A tyrosine on one of the target's helices marks this site, which also takes in a serine- and threonine-bearing loop and a group of hydrophobic strand residues. The target is a GreA/GreB transcription elongation factor C-terminal domain-containing protein from Candidatus Woesebacteria, and the binder is a helical minibinder of 69 residues. All structures and outcomes here are computed by a prediction model, and none is measured in an assay.

Target sequence: MTKERINELLVFLEVEIQKAKENAKKTDEASKFIVTGPSQSGDKYHAQNAASLAQSYVNRLEELKLEISSAKDGVSQVAEPESFIEIEYEDKSTLEFYLVDNAVSLTRFLFISKDSPLGLALIGKKVGDSFSYELEENSSKRKFSGKILLIE

Starting binder: EKEKLLSELKKISDEMYDVAKSLYDDLEEGKEPDEEDVLKLRAYIAEAKHLDPRVQKKIVDLLEAIESQ

Structure prediction before any mutation:
């Protein structure tokens, strides 16, 4: 992954982590003020669940930031974590994303886990190589295929 | 866009369909989004290895729309 992309992601992740920590603090504090009477037990349970989810999100962002901070500086010859990848599906639609170990949902950037069906299909492949993967959906399988346009 | 994401989520997770629909409804009404629903959606992607990457992109776009409010 290029140094420019590493730096861009680290700046972005630092901001997102601070926002997430502030939200986790607010959510945790809110969960402590809910009265635990019989008619209120559902509200406290939902508030505690939200606080747990907020902290989990912070933890995952910090794992991703650590991964990006340890990424190799330089353009990769093969699809591997931590790389920027552009693909084209058979229907000619394109998708660009970062292939990583610790995928998390963020604004602006798409992260794909190396352990996802797409990630597994890409590992070790080069620009111009074809890929295919299957997703299971309600006991049926959907097949997707395409080619790699770019790896950085 | 909205309809494509909701259609795909309906195929794989009734819970995530309801979450996304609620967030879209909030956006369209100018209401503050439910933060628990936002967190559920973020966690879902982190744990859903079976999710179509193009659906993931639509979720990223929804999250960006929420943040831009």
């Amino acid at each position: 992954m290029t140094k420019e992309r590493i730096n861009e992601l680290l700046v972005f992740l630092e901001v997102e982590i601070q926002k997430a920590k502030e939200n986790a603090k607010k959510t945790d504090e809110a969960s402590k003020f809910i009265v635990t009477g019989p008619s209120q037990s559902g509200d406290k349970y939902h508030a505690q669940n939200a606080a747990s989810l907020a902290q989990s999100y912070v933890n995952r962002l910090e794992e991703l930031k650590l991964e990006i901070s340890s990424a190799k500086d330089g353009v990769s010859q093969v699809a591997e974590p931590e790389s920027f990848i552009e693909i084209e599906y058979e229907d000619k639609s394109t998708l660009e994303f970062y292939l990583v170990d610790n995928a998390v949902s963020l604004t602006r950037f798409l992260f794909i886990s190396k352990d996802s069906p797409l990630g597994l299909a890409l590992i070790g492949k080069k620009v111009g190589d074809s890929f295919s993967y299957e997703l299971e959906e309600n006991s049926s399988k959907r097949k997707f295929s395409g080619k790699i346009l770019l790896i950085e | 866009e909205k309809e494509k994401l909701l259609s795909e989520l309906k195929k794989i997770s009734d819970e995530m369909y309801d979450v996304a629909k609620s967030l879209y409804d909030d956006l369209e009404e100018g209401k503050e989004p439910d933060e628990e629903d936002v967190l559920k959606l973020r966690a879902y992607i982190a744990e859903a290895k079976h999710l179509d990457p193009r659906v993931q992109k639509k979720i990223v776009d929804l999250l960006e729309a929420i943040e831009s409010q």

The binder's helix 3 lies against target Y57 and S105, while its helix 4 runs from the target's strands to T107. Mutations always refer to the binder, and each design is built on and compared with the best design so far.

P53Y/K57Q is predicted to be very harmful. At the start of helix 4, tyrosine keeps proline's contacts with target I112, L118 and Y133 and adds a backbone hydrogen bond, while glutamine still meets target L95. However, binder I12, L39 and R54 each lose some contact, suggesting that the larger ring may shift the binder.

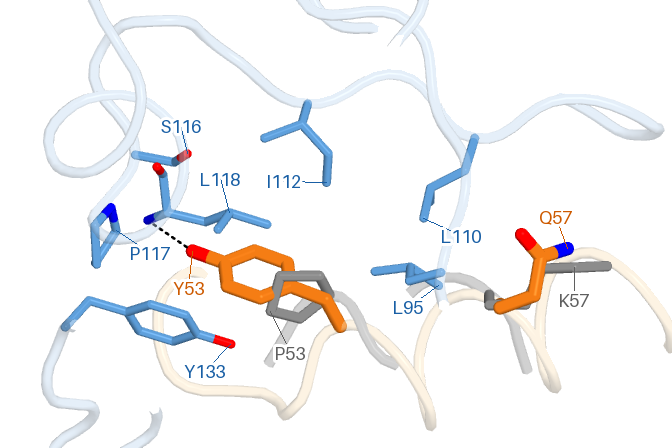
P53Y/K57Q near target L95, I112, L118 and Y133, with old side chains in gray, new ones in orange and target residues in blue. Only one of the repeated predictions is pictured each time, with dashes for its possible hydrogen bonds; the text follows the consensus of the predictions, so the two can differ.

D52K/Q56M is predicted to be very harmful, and the model cannot place this binder reliably. Originally, the loop residue D52 rests against target L135 and F144, and Q56 in helix 4 against target L110. Either the charge reversal or the lost amide could be responsible.

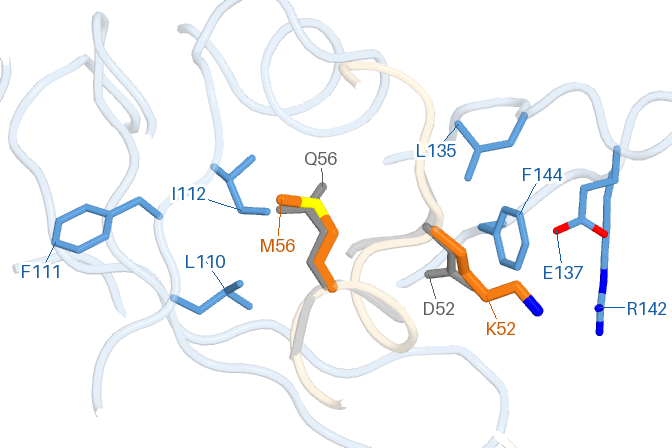
D52K/Q56M with target L110, F111, L135 and F144.

L39R/L41A, in helix 3, is predicted to be harmless and is not kept. Position 39 gives up its contacts with target L53, A54 and Y57, while position 41 makes no lasting contact either way. Binder R42 also leaves Y57, though new contacts along helix 4 may compensate.

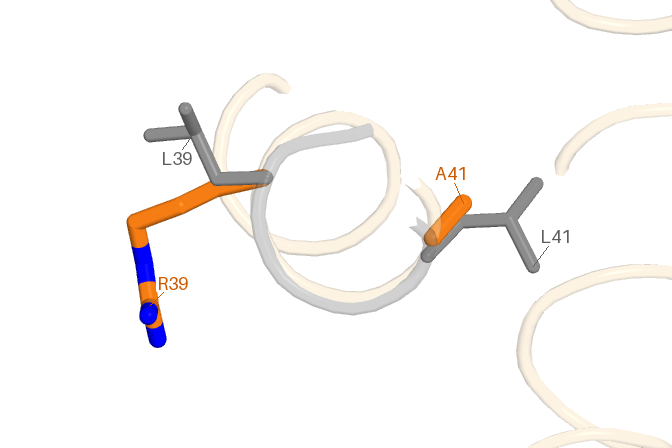
L39R/L41A, with the old binder laid onto the new pose and no target residue close enough to be drawn.

The model predicts E1S/E35Y to be helpful, making this the best design so far. Position 1 stays away from the target. In helix 3, glutamate only grazes target N23 and T27, whereas tyrosine settles against N23. The ring's broader surface is the likelier explanation, although neither mutation is tested alone.

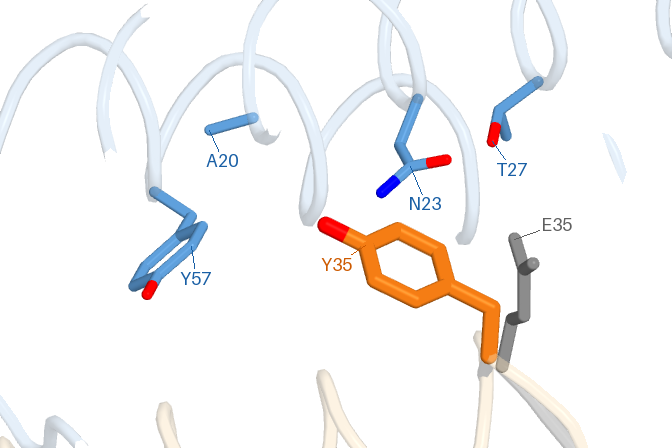
E35Y beside target A20, N23, T27 and Y57.

E47D is predicted to be harmless, and glutamate stays. The shorter acid gives this helix 3 position a salt bridge to target R60, but binder R42 loses its hydrogen bond to the backbone of target S105. The changes may offset each other.

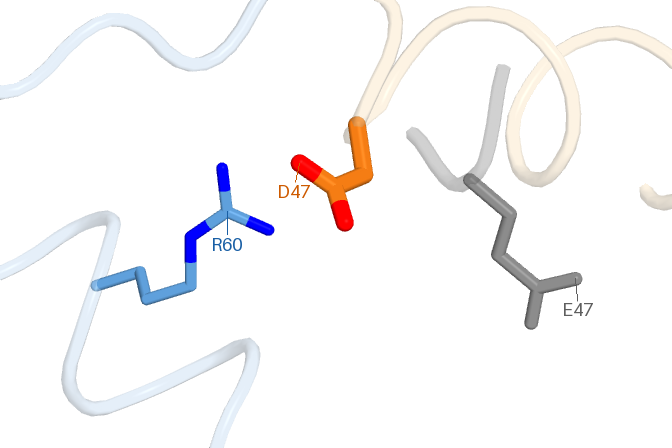
E47D and target R60, with the old binder laid onto the new pose.

I59Q/E64R, in helix 4, is predicted to be harmful. Glutamine brings position 59 only faintly into contact with target S105. Arginine keeps position 64 against target T107 but lacks glutamate's hydrogen bond to the backbone of target R108. Binder Q56 also loses a hydrogen bond, to the backbone of target F111.

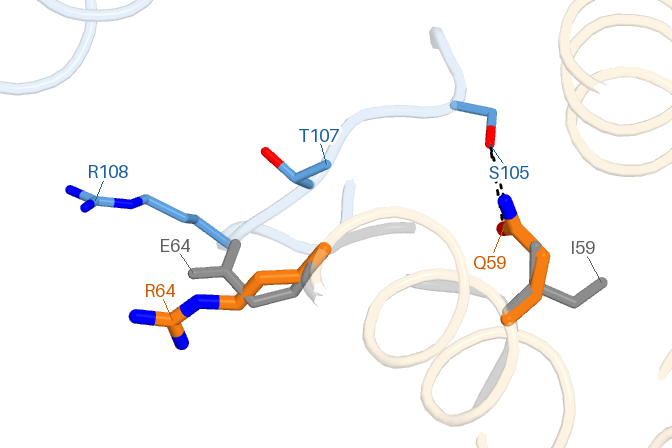
I59Q/E64R near target S105, T107 and R108.

L63V alone is predicted to be harmful. Leucine brushes target S105, L106 and T107, while valine sits more firmly on T107 alone, and the bond from binder Q56 to target F111 again disappears. The shorter, beta-branched side chain, which is less suited to a helix, may alter how helix 4 sits.

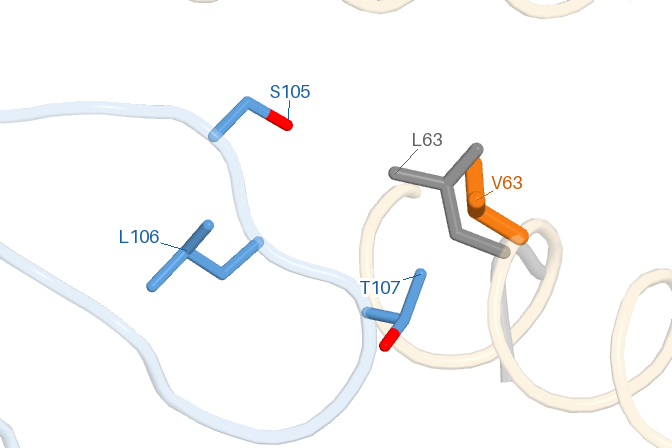
L63V beside target S105, L106 and T107.

For L39A/R54H, the predicted effect is harmful. Alanine leaves only a trace of leucine's contact with the target helix. Binder R54 lies against target Y89 and L95, with a salt bridge to D91 and a hydrogen bond to S93, but histidine retains only Y89. Since an earlier design tolerates losing L39, the missing arginine is the stronger suspect.

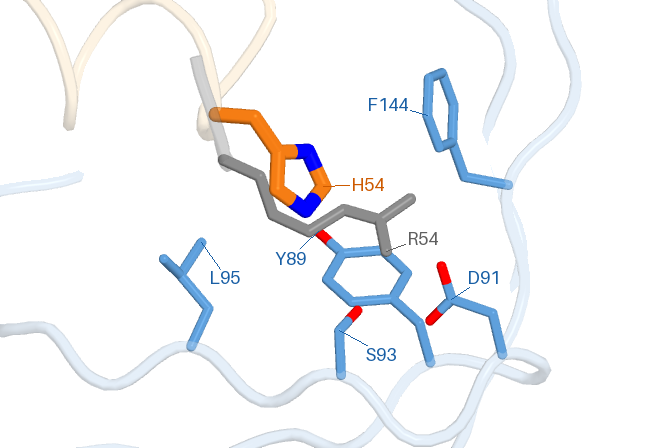
R54H with target Y89, D91, S93, L95 and F144.

Y35E/L39E is predicted to be harmful. Position 35 lets go of target N23, and position 39 trades target L53, A54 and Y57 for a glancing contact with N23. Acids probably suit this uncharged patch poorly, and binder R42 also loses its hold on target S105.

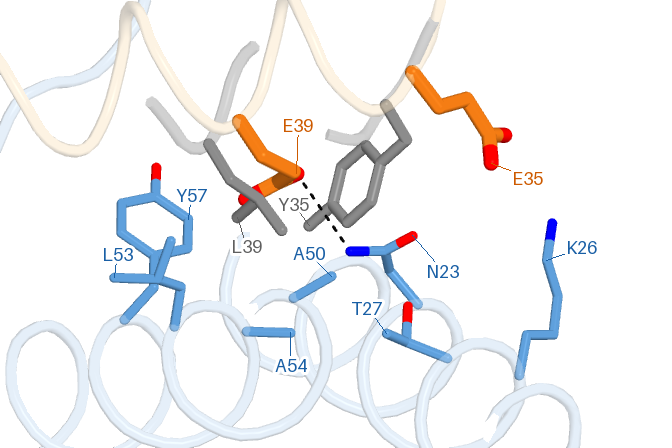
Y35E/L39E near target N23, L53, A54 and Y57.

K57G/E64Y also comes out as harmful in the prediction. Glycine removes the contact with target L95 and may destabilize helix 4. Tyrosine covers target T107 and R108 but, like arginine before it, does not reproduce the hydrogen bond from E64 to the target backbone.

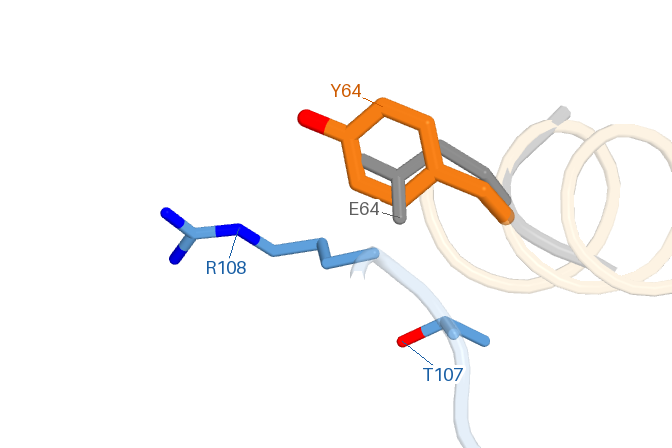
E64Y beside target T107 and R108.

E67Q, near the binder's C terminus, is predicted to be harmless and is not adopted. Glutamine still rests on target T107. Removing the charge costs a salt bridge to target K19 but relieves a like-charge approach to target E16, plausibly an even exchange.

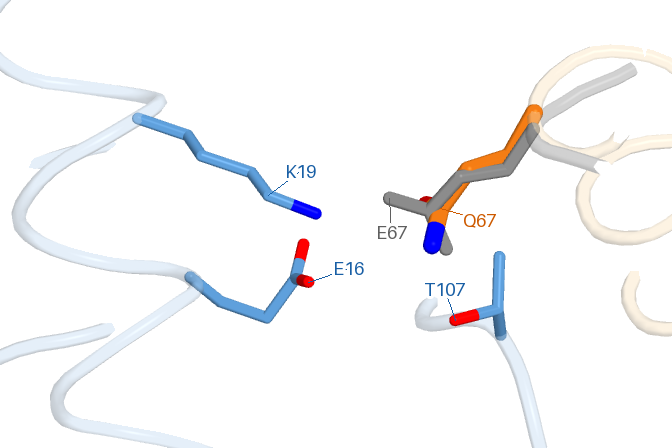
E67Q with target E16, K19 and T107.

Y35S/D52I is predicted to be very harmful, leaving no dependable placement for the binder. It removes both the ring against target N23 and the aspartate beside target L135 and F144. Both designs that replace D52 end this way, hinting that the aspartate matters, perhaps for the shape of its loop, though each carries a second mutation.

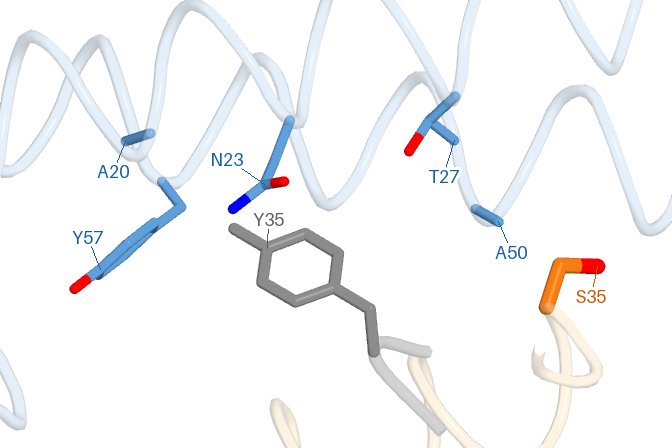
Y35S, laid onto the earlier design's pose, near target N23, T27 and Y57.

A43F/H50D is predicted to be helpful and becomes the best design so far. In helix 3, alanine scarcely reaches target L53, whereas phenylalanine spreads across target L53, S56, Y57 and R60. In the following loop, position 50 leaves target P117 and only skims L135 and E136. Binder R42 gains a backbone-to-backbone hydrogen bond with target S105, while binder Q56 loses its contacts. Burial of the new ring probably drives the gain, but the pair is not separated.

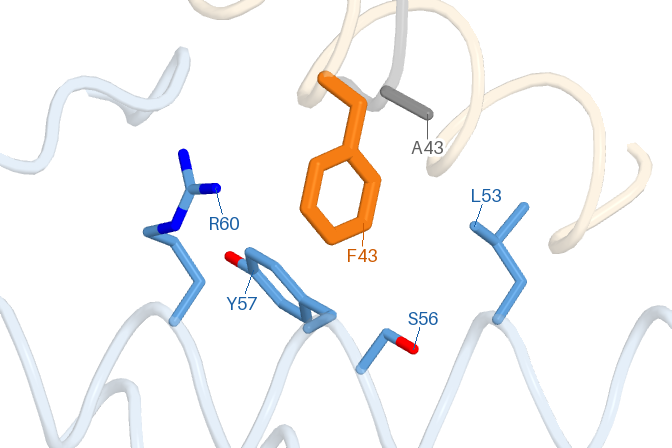
A43F with target L53, S56, Y57 and R60.

The prediction for E36D/R42M, both in helix 3, is very harmful. The shorter acid no longer reaches target A50. Methionine still lies against target Y57, but the hydrogen bonds that R42 makes to Y57 and the S105 backbone are gone. A nonpolar side chain likely cannot tie the target's helix and loop together as arginine does.

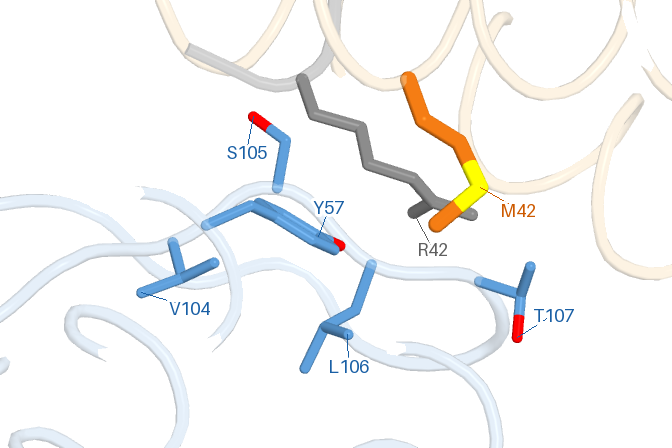
R42M near target Y57, V104, S105 and L106.

L51V/L63V is predicted to be very harmful. Loop position 51 only grazes target L135 with either residue, while position 63 moves from target S105 and L106 to T107. Binder R42 and E64 each lose a hydrogen bond to that loop's backbone. This agrees with the earlier result for L63V, though L51V may add to the cost.

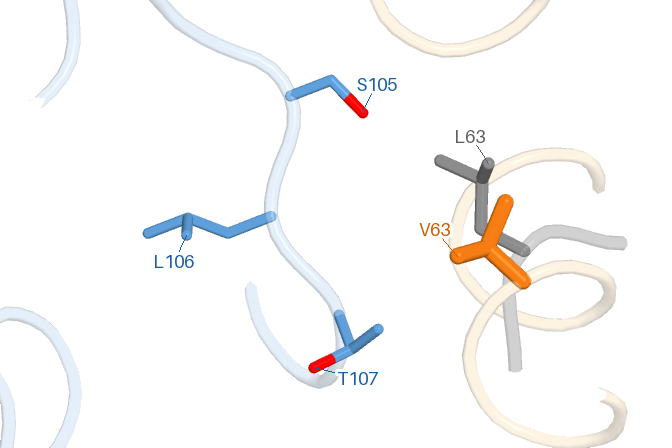
L63V with target S105, L106 and T107.

Y35N/R54L is likewise predicted to be very harmful. Asparagine replaces the ring's contact with hydrogen bonds to target N23 and T27. Leucine keeps target L95 but loses Y89, D91 and S93. As with histidine, the result suggests that position 54 needs arginine's reach and charge, although the lost tyrosine may also count.

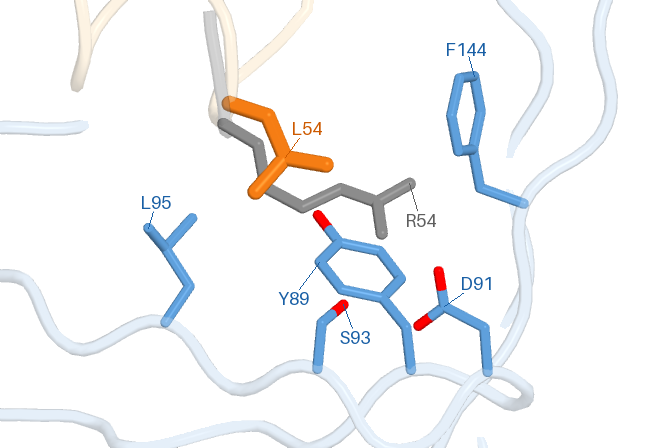
R54L with target Y89, D91, S93, L95 and F144.

I45T is predicted to be helpful and is kept. Isoleucine in helix 3 simply leans on target S105, whereas threonine forms a hydrogen bond with it. Binder Q56 also regains target L110 and the F111 backbone. A small hydroxyl side chain appears to match this polar spot better than a hydrocarbon.

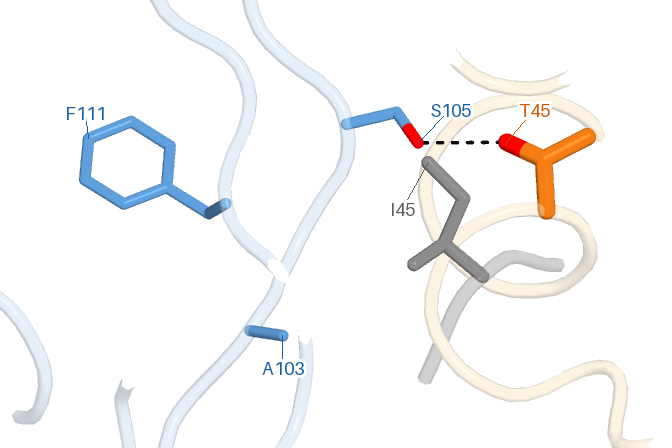
I45T beside target A103, S105 and F111.

The best design overall carries E1S/E35Y/A43F/I45T/H50D. It is predicted to be far better than the starting binder, with a confidently modelled interface.

Final binder: SKEKLLSELKKISDEMYDVAKSLYDDLEEGKEPDYEDVLKLRFYTAEAKDLDPRVQKKIVDLLEAIESQ

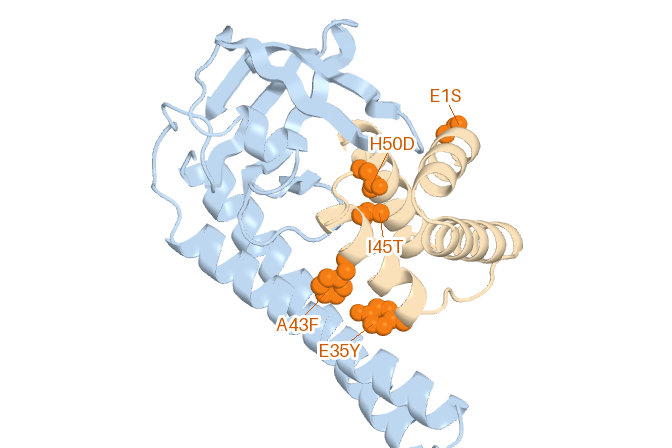
The final complex, with the target in pale blue, the binder in pale orange and side chains that differ from the start as orange spheres.

The predictions favor aromatic rings against the target's helices, with binder F43 over target L53 and Y57 and binder Y35 against target N23. Along the target loop from S105 to R108, they favor hydrogen bonding from binder R42, T45 and E64, with leucine at position 63. At the target's strands, they favor binder R54 reaching D91 and S93, along with the original D52 and P53. Only the preferences at positions 45 and 63 rest on single mutations, so the others are less certain.

The modelled changes to avoid are valine at binder position 63 and, more tentatively, replacing R42, D52, R54 or E64. Binder positions 47 and 67 tolerate conservative changes, and an extra salt bridge or hydrogen bond does not ensure a predicted gain when contacts elsewhere give way.